Side-chain substitutions in a minibinder against a Vibrio primosomal protein

The target is a primosomal protein from Vibrio, or possibly one domain of it: MDNQKIEQVKTKIMAELLRLNAIEAKCVLNHVSQAIQQGSLSANVDLKPTKRKSRVELDRELYEFILSLDLDFLTQKDVRAACIAKFGSKRTPSRTSLNRAFRVGIFDK

The starting binder is: SNLSMKERFPIFMEKILEKGLKMIFEGEGSLTWEEIDLKLQIKFESFMDADFDENEEFSEEDLREFDEMFDEFDQLMYILEILYNIFIANQ

Predicted structure:
């Protein structure tokens, strides 16, 4: 692989994206992503990301602990307090993140 | 003097995009995607936590706004993951 070519492309992409606001940058990156997914690159590259996993889903020990709780009888505040007691506040999801996790159903059977 | 969460969100998202691009391209493969993803999720959660009162319930409008913010963050992360995979494939 030509490292000098990669550096040049990296620098150009960074410079152009940093001139844009977040909405514009997202739009440009979406169009690039769609072009790549339509077969512009080698078939040996997996460019199709899986459905994103939240922080809770990526932390298997935390996720399994929450599933072990009697969720039908605990508030989200109680669940969060239990997580803090087990893993500490730094490892525990934010209140808004935990609320989202419950609402999207990742703890449903 | 105080901007609302909704007013601060676009500025914050620009910072997330900048940090993500730096970790992908200036890091030159030093971080896995999982490490980049986690670092950015932690920053996003800190942003979302800054304005909640632990004892107040979220209104329906609050929940709708949170969902929009989570969805926009997820869309940005999806794009950053694609850029990461392109970068790694061309190392």
């Amino acid at each position: 692989m030509d490292n000098q070519k990669i550096e040049q492309v990296k620098t150009k992409i960074m410079a152009e994206l940093l001139r844009l606001n977040a909405i514009e940058a997202k739009c440009v990156l979406n169009h690039v992503s769609q072009a790549i997914q339509q077969g512009s690159l080698s078939a040996n590259v997996d460019l199709k990301p899986t459905k994103r996993k939240s922080r809770v889903e990526l932390d298997r020990e935390l996720y399994e602990f929450i599933l072990s709780l009697d969720l039908d009888f605990l508030t989200q505040k109680d669940v969060r307090a239990a997580c803090i007691a087990k893993f500490g506040s730094k490892r525990t999801p934010s209140r808004t993140s935990l609320n989202r996790a419950f609402r999207v159903g990742i703890f449903d059977k | 003097s105080n901007l609302s969460m909704k007013e601060r969100f676009p500025i914050f998202m620009e910072k997330i995009l900048e940090k993500g691009l730096k970790m992908i391209f200036e890091g030159e493969g030093s971080l896995t995607w999982e490490e980049i993803d986690l670092k950015l999720q932690i920053k996003f959660e800190s942003f979302m936590d800054a304005d909640f009162d632990e004892n107040e319930e979220f209104s329906e409008e609050d929940l709708r706004e949170f969902d929009e913010m989570f969805d926009e963050f997820d869309q940005l992360m999806y794009i950053l993951e694609i850029l990461y995979n392109i970068f790694i494939a061309n190392q």

Every structure and outcome here is a computer prediction, unconfirmed by experiment.

The first candidate changes binder Leu38 to Tyr and Leu63 to Tyr; the leucines rest against target Arg55 and Arg103, respectively. The predicted interface is better than the starting design's, and both substitutions are carried forward. Tyr38 only grazes Arg55, while Tyr63 spans target Asn99 and Arg103, and binder Glu60 gains a salt bridge to Arg103. The broader ring at 63 may help, though neither substitution is tested alone.

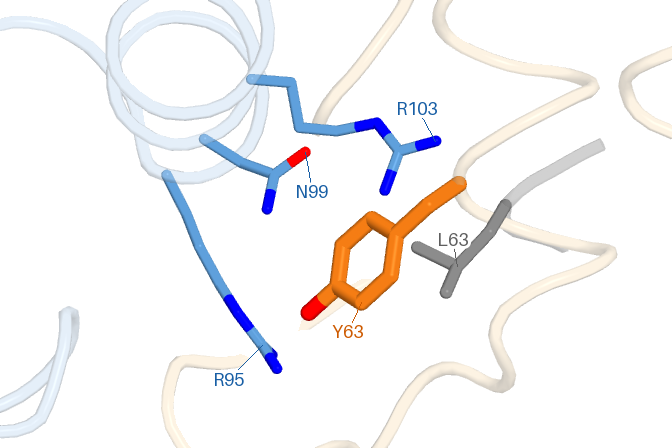
Leu63 to Tyr beside target Arg95, Asn99 and Arg103, with the old side chain gray, the new one orange and target residues blue. Dashes in these pictures mark polar contacts in a single prediction; a bond that most other predictions lack is treated as absent in the text.

Next come Glu14 to Lys, Asp49 to Tyr and Ile79 to Phe. Glu14 has no steady contact, Ile79 brushes target Val9 and Ile13, and Asp49 hydrogen-bonds to target Ser94, Thr96 and the Arg95 and Thr96 backbone. This binder is predicted to grip far less firmly than the best design so far. Phe79 lies against target Ile13 and Glu16, but Tyr49 loses the hydrogen bonds, a plausible cost.

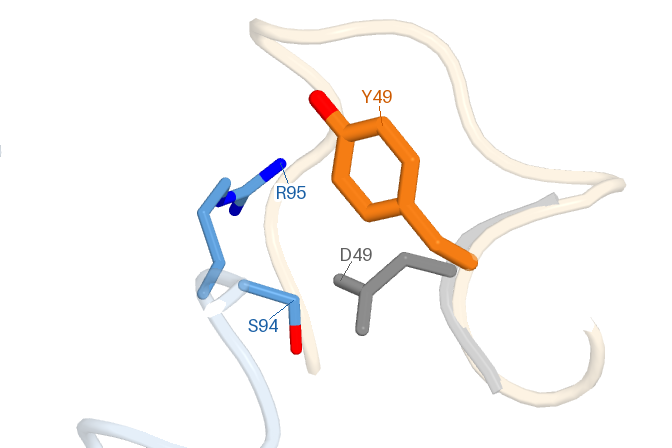
Asp49 to Tyr beside target Ser94 and Arg95.

Glu45 to His is paired with Leu76 to Ile. Leu76 has no stable partner, whereas Glu45 forms a salt bridge with target Arg55 and hydrogen bonds with Ser97 and the Ser94 backbone. The variant is expected to bind worse and is dropped. Ile76 reaches target Lys26, but His45 retains only the Ser97 bond, suggesting that a largely neutral ring replaces the carboxylate poorly.

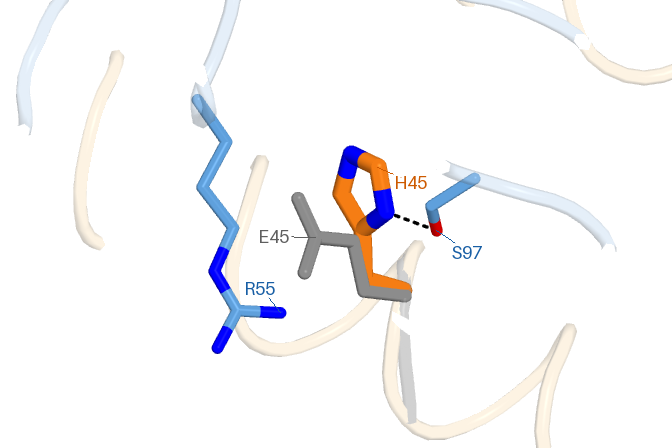
Glu45 to His beside target Arg55 and Ser97.

Asp71 to Gln and Met77 to Tyr replace a salt bridge to target Arg100 and a side chain lying against target Arg52. Together they are a large setback for predicted binding. Tyr77 still meets Arg52, but Gln71 scarcely reaches Arg100, and binder Asp37 loses its bridge to Arg52. Weaker charge pairing is the likely reason.

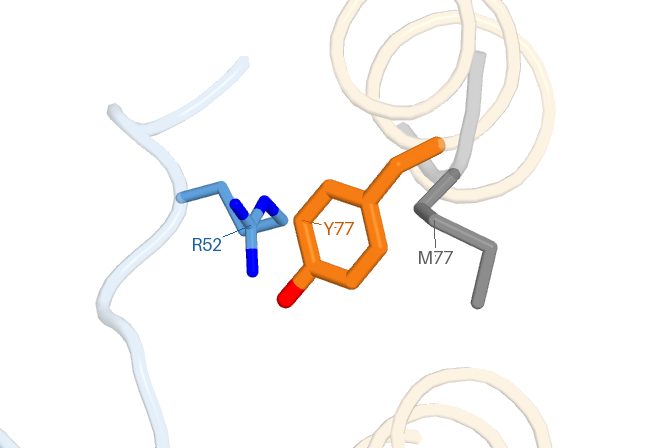
Met77 to Tyr beside target Arg52.

Tyr63 to Asn and Tyr78 to Asn remove rings that contact target Asn99 and Arg103, and target Leu47 and Pro49, respectively. The modelled target is engaged better, making this the best design so far. Asn63 hydrogen-bonds to Asn99, Asn78 skims target Thr50 and Arg52, and binder Phe58 settles against target Thr96 and Asn99. The new bond or the shifted pose could be responsible.

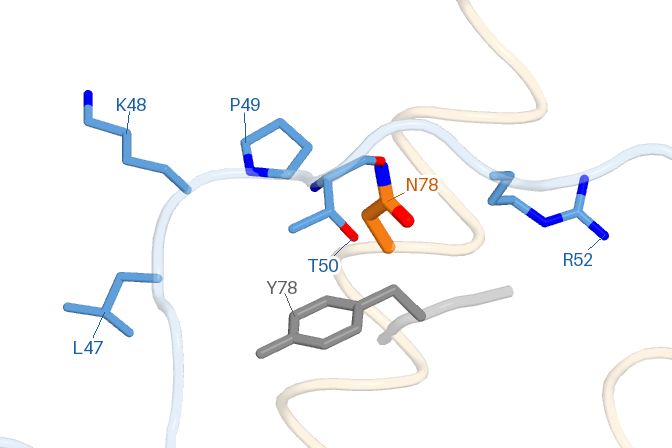
Tyr78 to Asn near target Leu47, Pro49, Thr50 and Arg52.

Glu45 to Met comes with Phe73 to Met. Glu45 pairs with target Arg55 and bonds to the Ser94 backbone; Phe73 grazes target Arg52. The predicted interface is far worse. Met73 loses contact and Met45 merely leans on Ser94, probably because it offers length without charge.

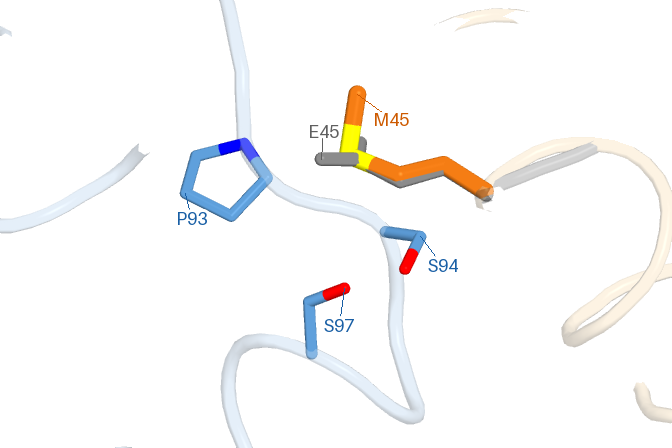
Glu45 to Met beside target Pro93, Ser94 and Ser97.

Glu54 to Val and Phe58 to Tyr alter a binder loop, where Glu54 touches target Lys77 and pairs with Arg80, and Phe58 contacts target Arg95, Thr96 and Asn99. The computed grip is less firm. Tyr58 keeps the same partners, while Val54 makes only a backbone hydrogen bond to Arg95, which points tentatively to the lost salt bridge.

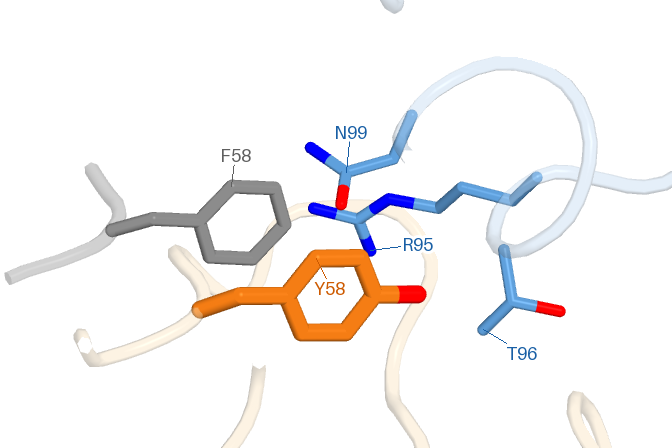
Phe58 to Tyr beside target Arg95, Thr96 and Asn99.

Glu54 to Arg and Phe73 to Tyr revisit the partner of target Arg80 and the ring at the edge of target Arg52. This variant is predicted to bind far worse and is set aside. Tyr73 remains marginal, and Arg54 bonds to target Arg95 only through its backbone. The bridge is again gone, and positive charge probably suits these basic surroundings poorly.

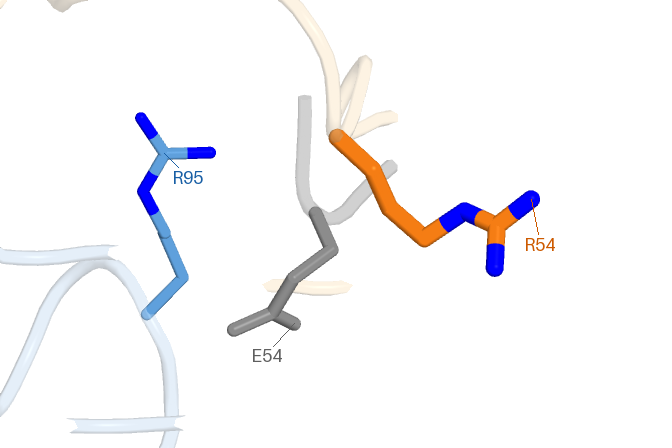
Glu54 to Arg beside target Arg95.

Glu56 to Asp and Asn90 to Met affect a backbone hydrogen bond to target Arg95 and a contact with target His31. The change is about neutral for predicted binding and is not kept. Asp56 preserves the bond, which needs no particular side chain. Met90 finds no steady partner, so the His31 contact seems dispensable.

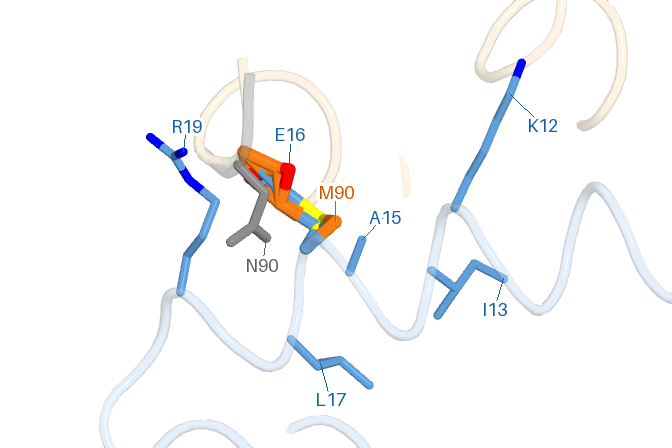
Asn90 to Met near target Lys12, Ile13, Glu16 and Arg19.

The next candidate carries Gln41 to Asn and Asp67 to Phe. Gln41 hydrogen-bonds to target Arg52 and lies along Arg55; Asp67 bridges target Arg100 and Arg103. Engagement is predicted to be worse. Asn41 keeps Arg52 but misses Arg55, and Phe67 trades both bridges for target Val104. Bridges gained by binder Glu60 and Asp74 apparently do not compensate.

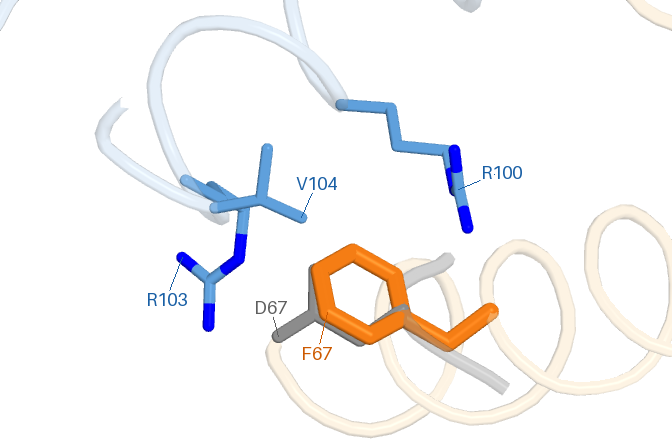
Asp67 to Phe beside target Arg100, Arg103 and Val104.

Lys22 to Asn, Gln41 to Glu and Asn63 to Tyr arrive together. Lys22 has no lasting contact, Gln41 meets target Arg52 and Arg55, and Asn63 meets target Asn99 and Arg103. The computed interface is better, and all three enter the best design so far. Glu41 forms a salt bridge with Arg52, touches target Ser54 and bonds to the Arg55 backbone. With Tyr63 restored, binder Glu60 again pairs with Arg103. Added charge pairing is a reasonable explanation, though the credit cannot be divided.

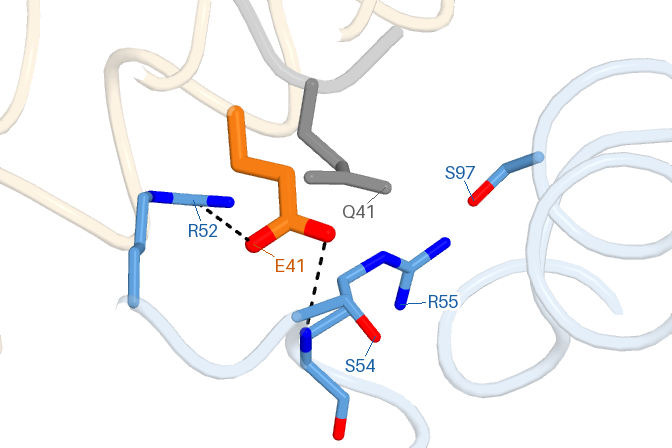
Gln41 to Glu beside target Arg52, Ser54, Arg55 and Ser97.

Phe58 to Arg, Leu76 to Ile and Ala89 to Ile follow. Phe58 rests on target Arg95, Ala89 on target Val45, and Leu76 on nothing consistently. The binder is expected to hold less firmly. None of the replacements makes steady contact, and binder Glu45 and Asp49 lose hydrogen bonds to target Ser94. Arg58 may be repelled by Arg95.

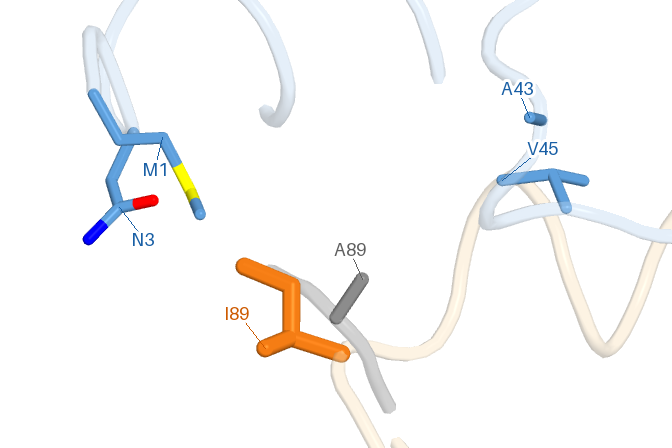
Ala89 to Ile near target Met1, Asn3, Ala43 and Val45.

Glu41 to Gln and Glu72 to Gln neutralize two acids, the first paired with target Arg52, the second without a steady partner. The variant is dropped, with far worse predicted binding. Gln41 hydrogen-bonds to Arg52 but loses the salt bridge and the bond to the target's Arg55 backbone. This supports an acid at 41, although the charge at 72 may also matter.

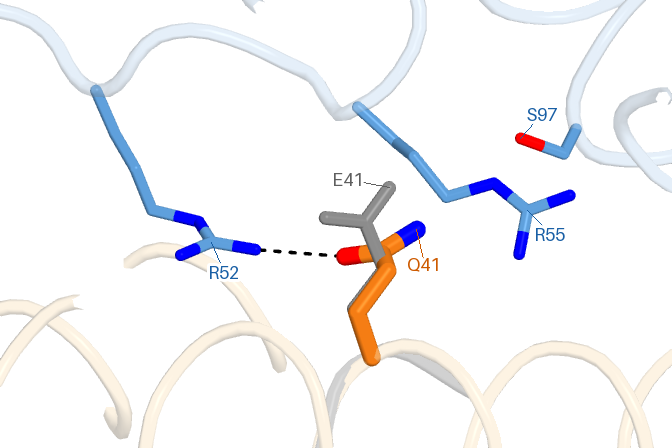
Glu41 to Gln beside target Arg52, Arg55 and Ser97.

Glu45 to Ile is combined with Asn55 to Ser and Asn90 to Gln. Glu45 links target Arg55, Ser94 and Ser97, binder Asn55 brushes target Lys77, and Asn90 has no regular contact. The modelled result is a large setback. Ser55 and Gln90 find no partners, and Ile45 only skims the target serines, so the missing carboxylate is again the likeliest cause.

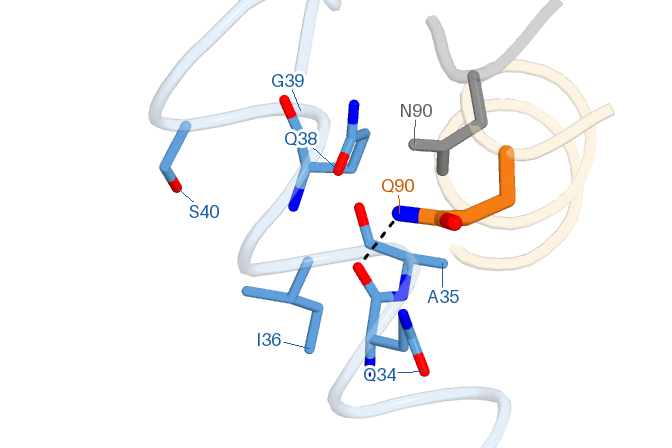
Asn90 to Gln near target Gln34, Ile36 and Gln38.

Glu45 to Lys reverses the charge facing target Arg55, while Phe52 to Thr changes a binder loop residue with no steady contact. The target is predicted to be engaged far worse. Thr52 grazes target Arg95, and Lys45 hardly reaches Arg55 or Ser97. Repulsion probably compounds the lost bonds.

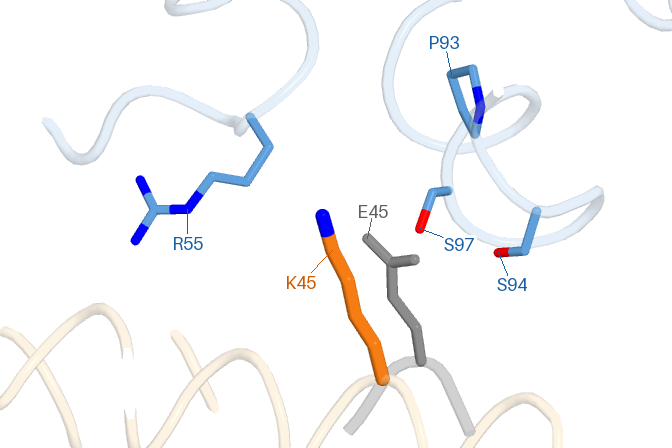
Glu45 to Lys beside target Arg55, Pro93, Ser94 and Ser97.

Asp49 to Tyr returns, now with Glu54 to Gln. Asp49 bonds to the target's Ser94 to Thr96 stretch, and Glu54 lightly touches target Arg95. The predicted interface is far worse. Tyr49 keeps most of the hydrogen bonds this time, though not the one to Ser94, and Gln54 bonds to Arg95 through its backbone. Lost negative charge or added bulk may therefore matter more than the bonds themselves.

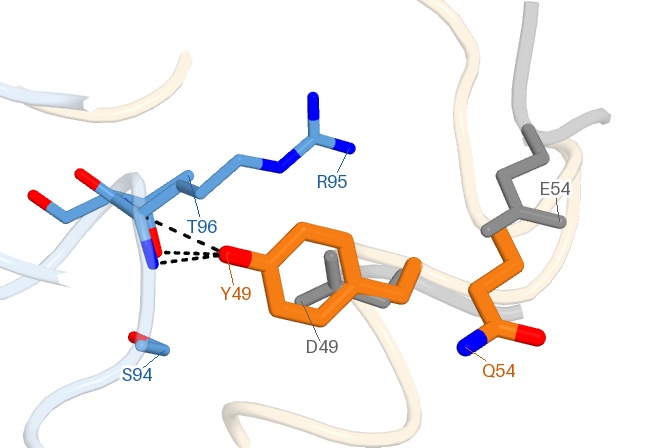
Asp49 to Tyr and Glu54 to Gln beside target Ser94, Arg95 and Thr96.

Phe66 to Met and Gln75 to Glu replace a ring on target Thr96 and a residue with no stable partner. The modelled grip is weaker. Met66 still touches Thr96, and Glu75 brushes target Lys26. The contacts explain little, though a flexible chain may pack less well than the ring.

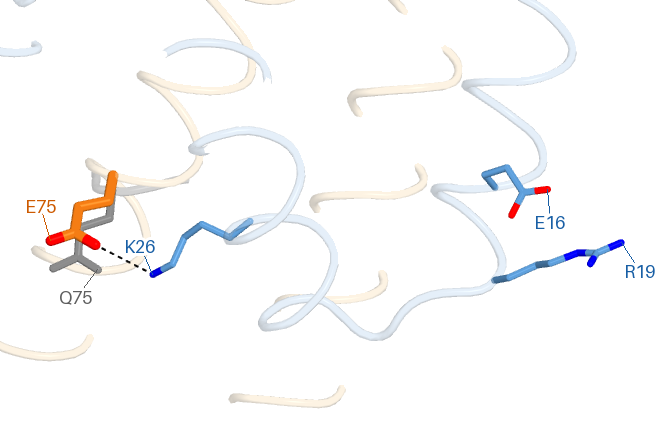
Gln75 to Glu near target Glu16, Arg19 and Lys26.

Another candidate combines Tyr38 to Leu, Tyr63 to Phe and Glu72 to Gln. Tyr38 lies on target Arg55, Tyr63 on target Asn99 and Arg103, and Glu72 lacks steady contact. Predicted binding is far worse, and the variant is discarded. Leu38 and Phe63 keep the same partners, leaving the loss largely unexplained; the missing hydroxyls or the lost charge could contribute.

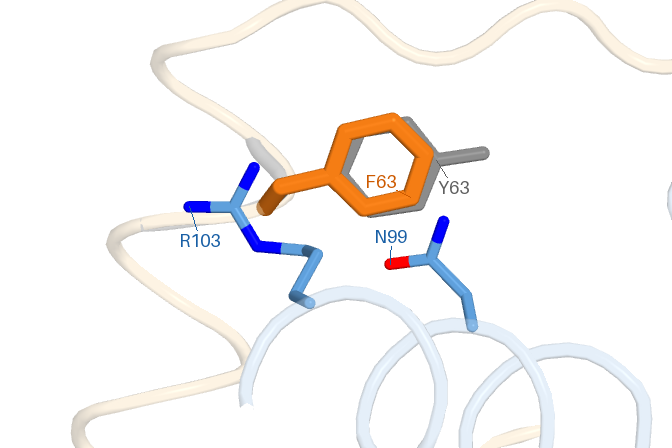
Tyr63 to Phe beside target Asn99 and Arg103.

Gln75 to Arg and Ala89 to His alter a residue with no lasting contact and one touching target Val45. The pair is roughly neutral for predicted binding and is not adopted. Neither replacement touches the target steadily, suggesting that both positions are peripheral.

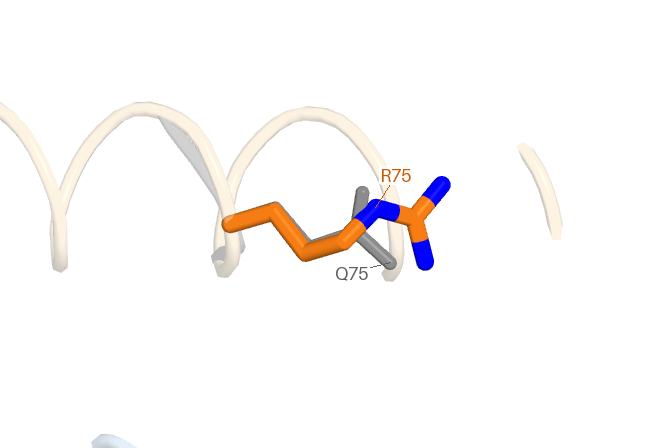
Gln75 to Arg, with no target residue close enough to be drawn.

The best design overall carries Lys22 to Asn, Leu38 to Tyr, Gln41 to Glu, Leu63 to Tyr and Tyr78 to Asn. Its interface is confidently modelled and predicted to be far better than the starting one: SNLSMKERFPIFMEKILEKGLNMIFEGEGSLTWEEIDYKLEIKFESFMDADFDENEEFSEEDYREFDEMFDEFDQLMNILEILYNIFIANQ

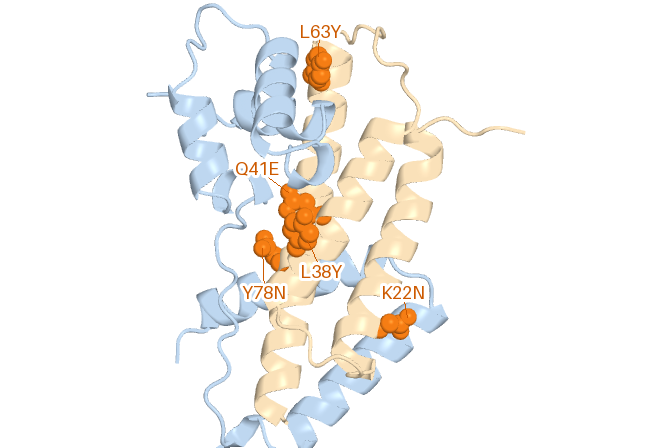
The final complex, with the target pale blue, the binder pale orange and the side chains that differ from the start as orange spheres.

The predictions favor a binder that meets this target's arginines with acids. On the binder's second helix, Asp37 and Glu41 pair with target Arg52, Glu45 links target Arg55, Ser94 and Ser97, and Asp49 bonds to the Ser94 to Thr96 stretch. On the third helix, Glu60, Asp67, Asp71 and Asp74 share target Arg52, Arg100 and Arg103. Aromatic side chains supply packing: Tyr38 on target Arg55, Phe58 on Arg95, Tyr63 on Asn99 and Arg103, and Phe66 and Phe70 around Thr96. Position 63 also accommodates Asn, while 75, 89 and 90 appear comparatively tolerant.

Because substitutions come in groups, individual roles remain inferences. Still, every candidate that removes the acid at binder position 41, 45, 49, 54, 67, 71 or 72 is predicted to bind worse. The predictions argue most strongly against replacing Glu45, putting a bulky ring at 49, or bringing positive charge up to the target's arginines.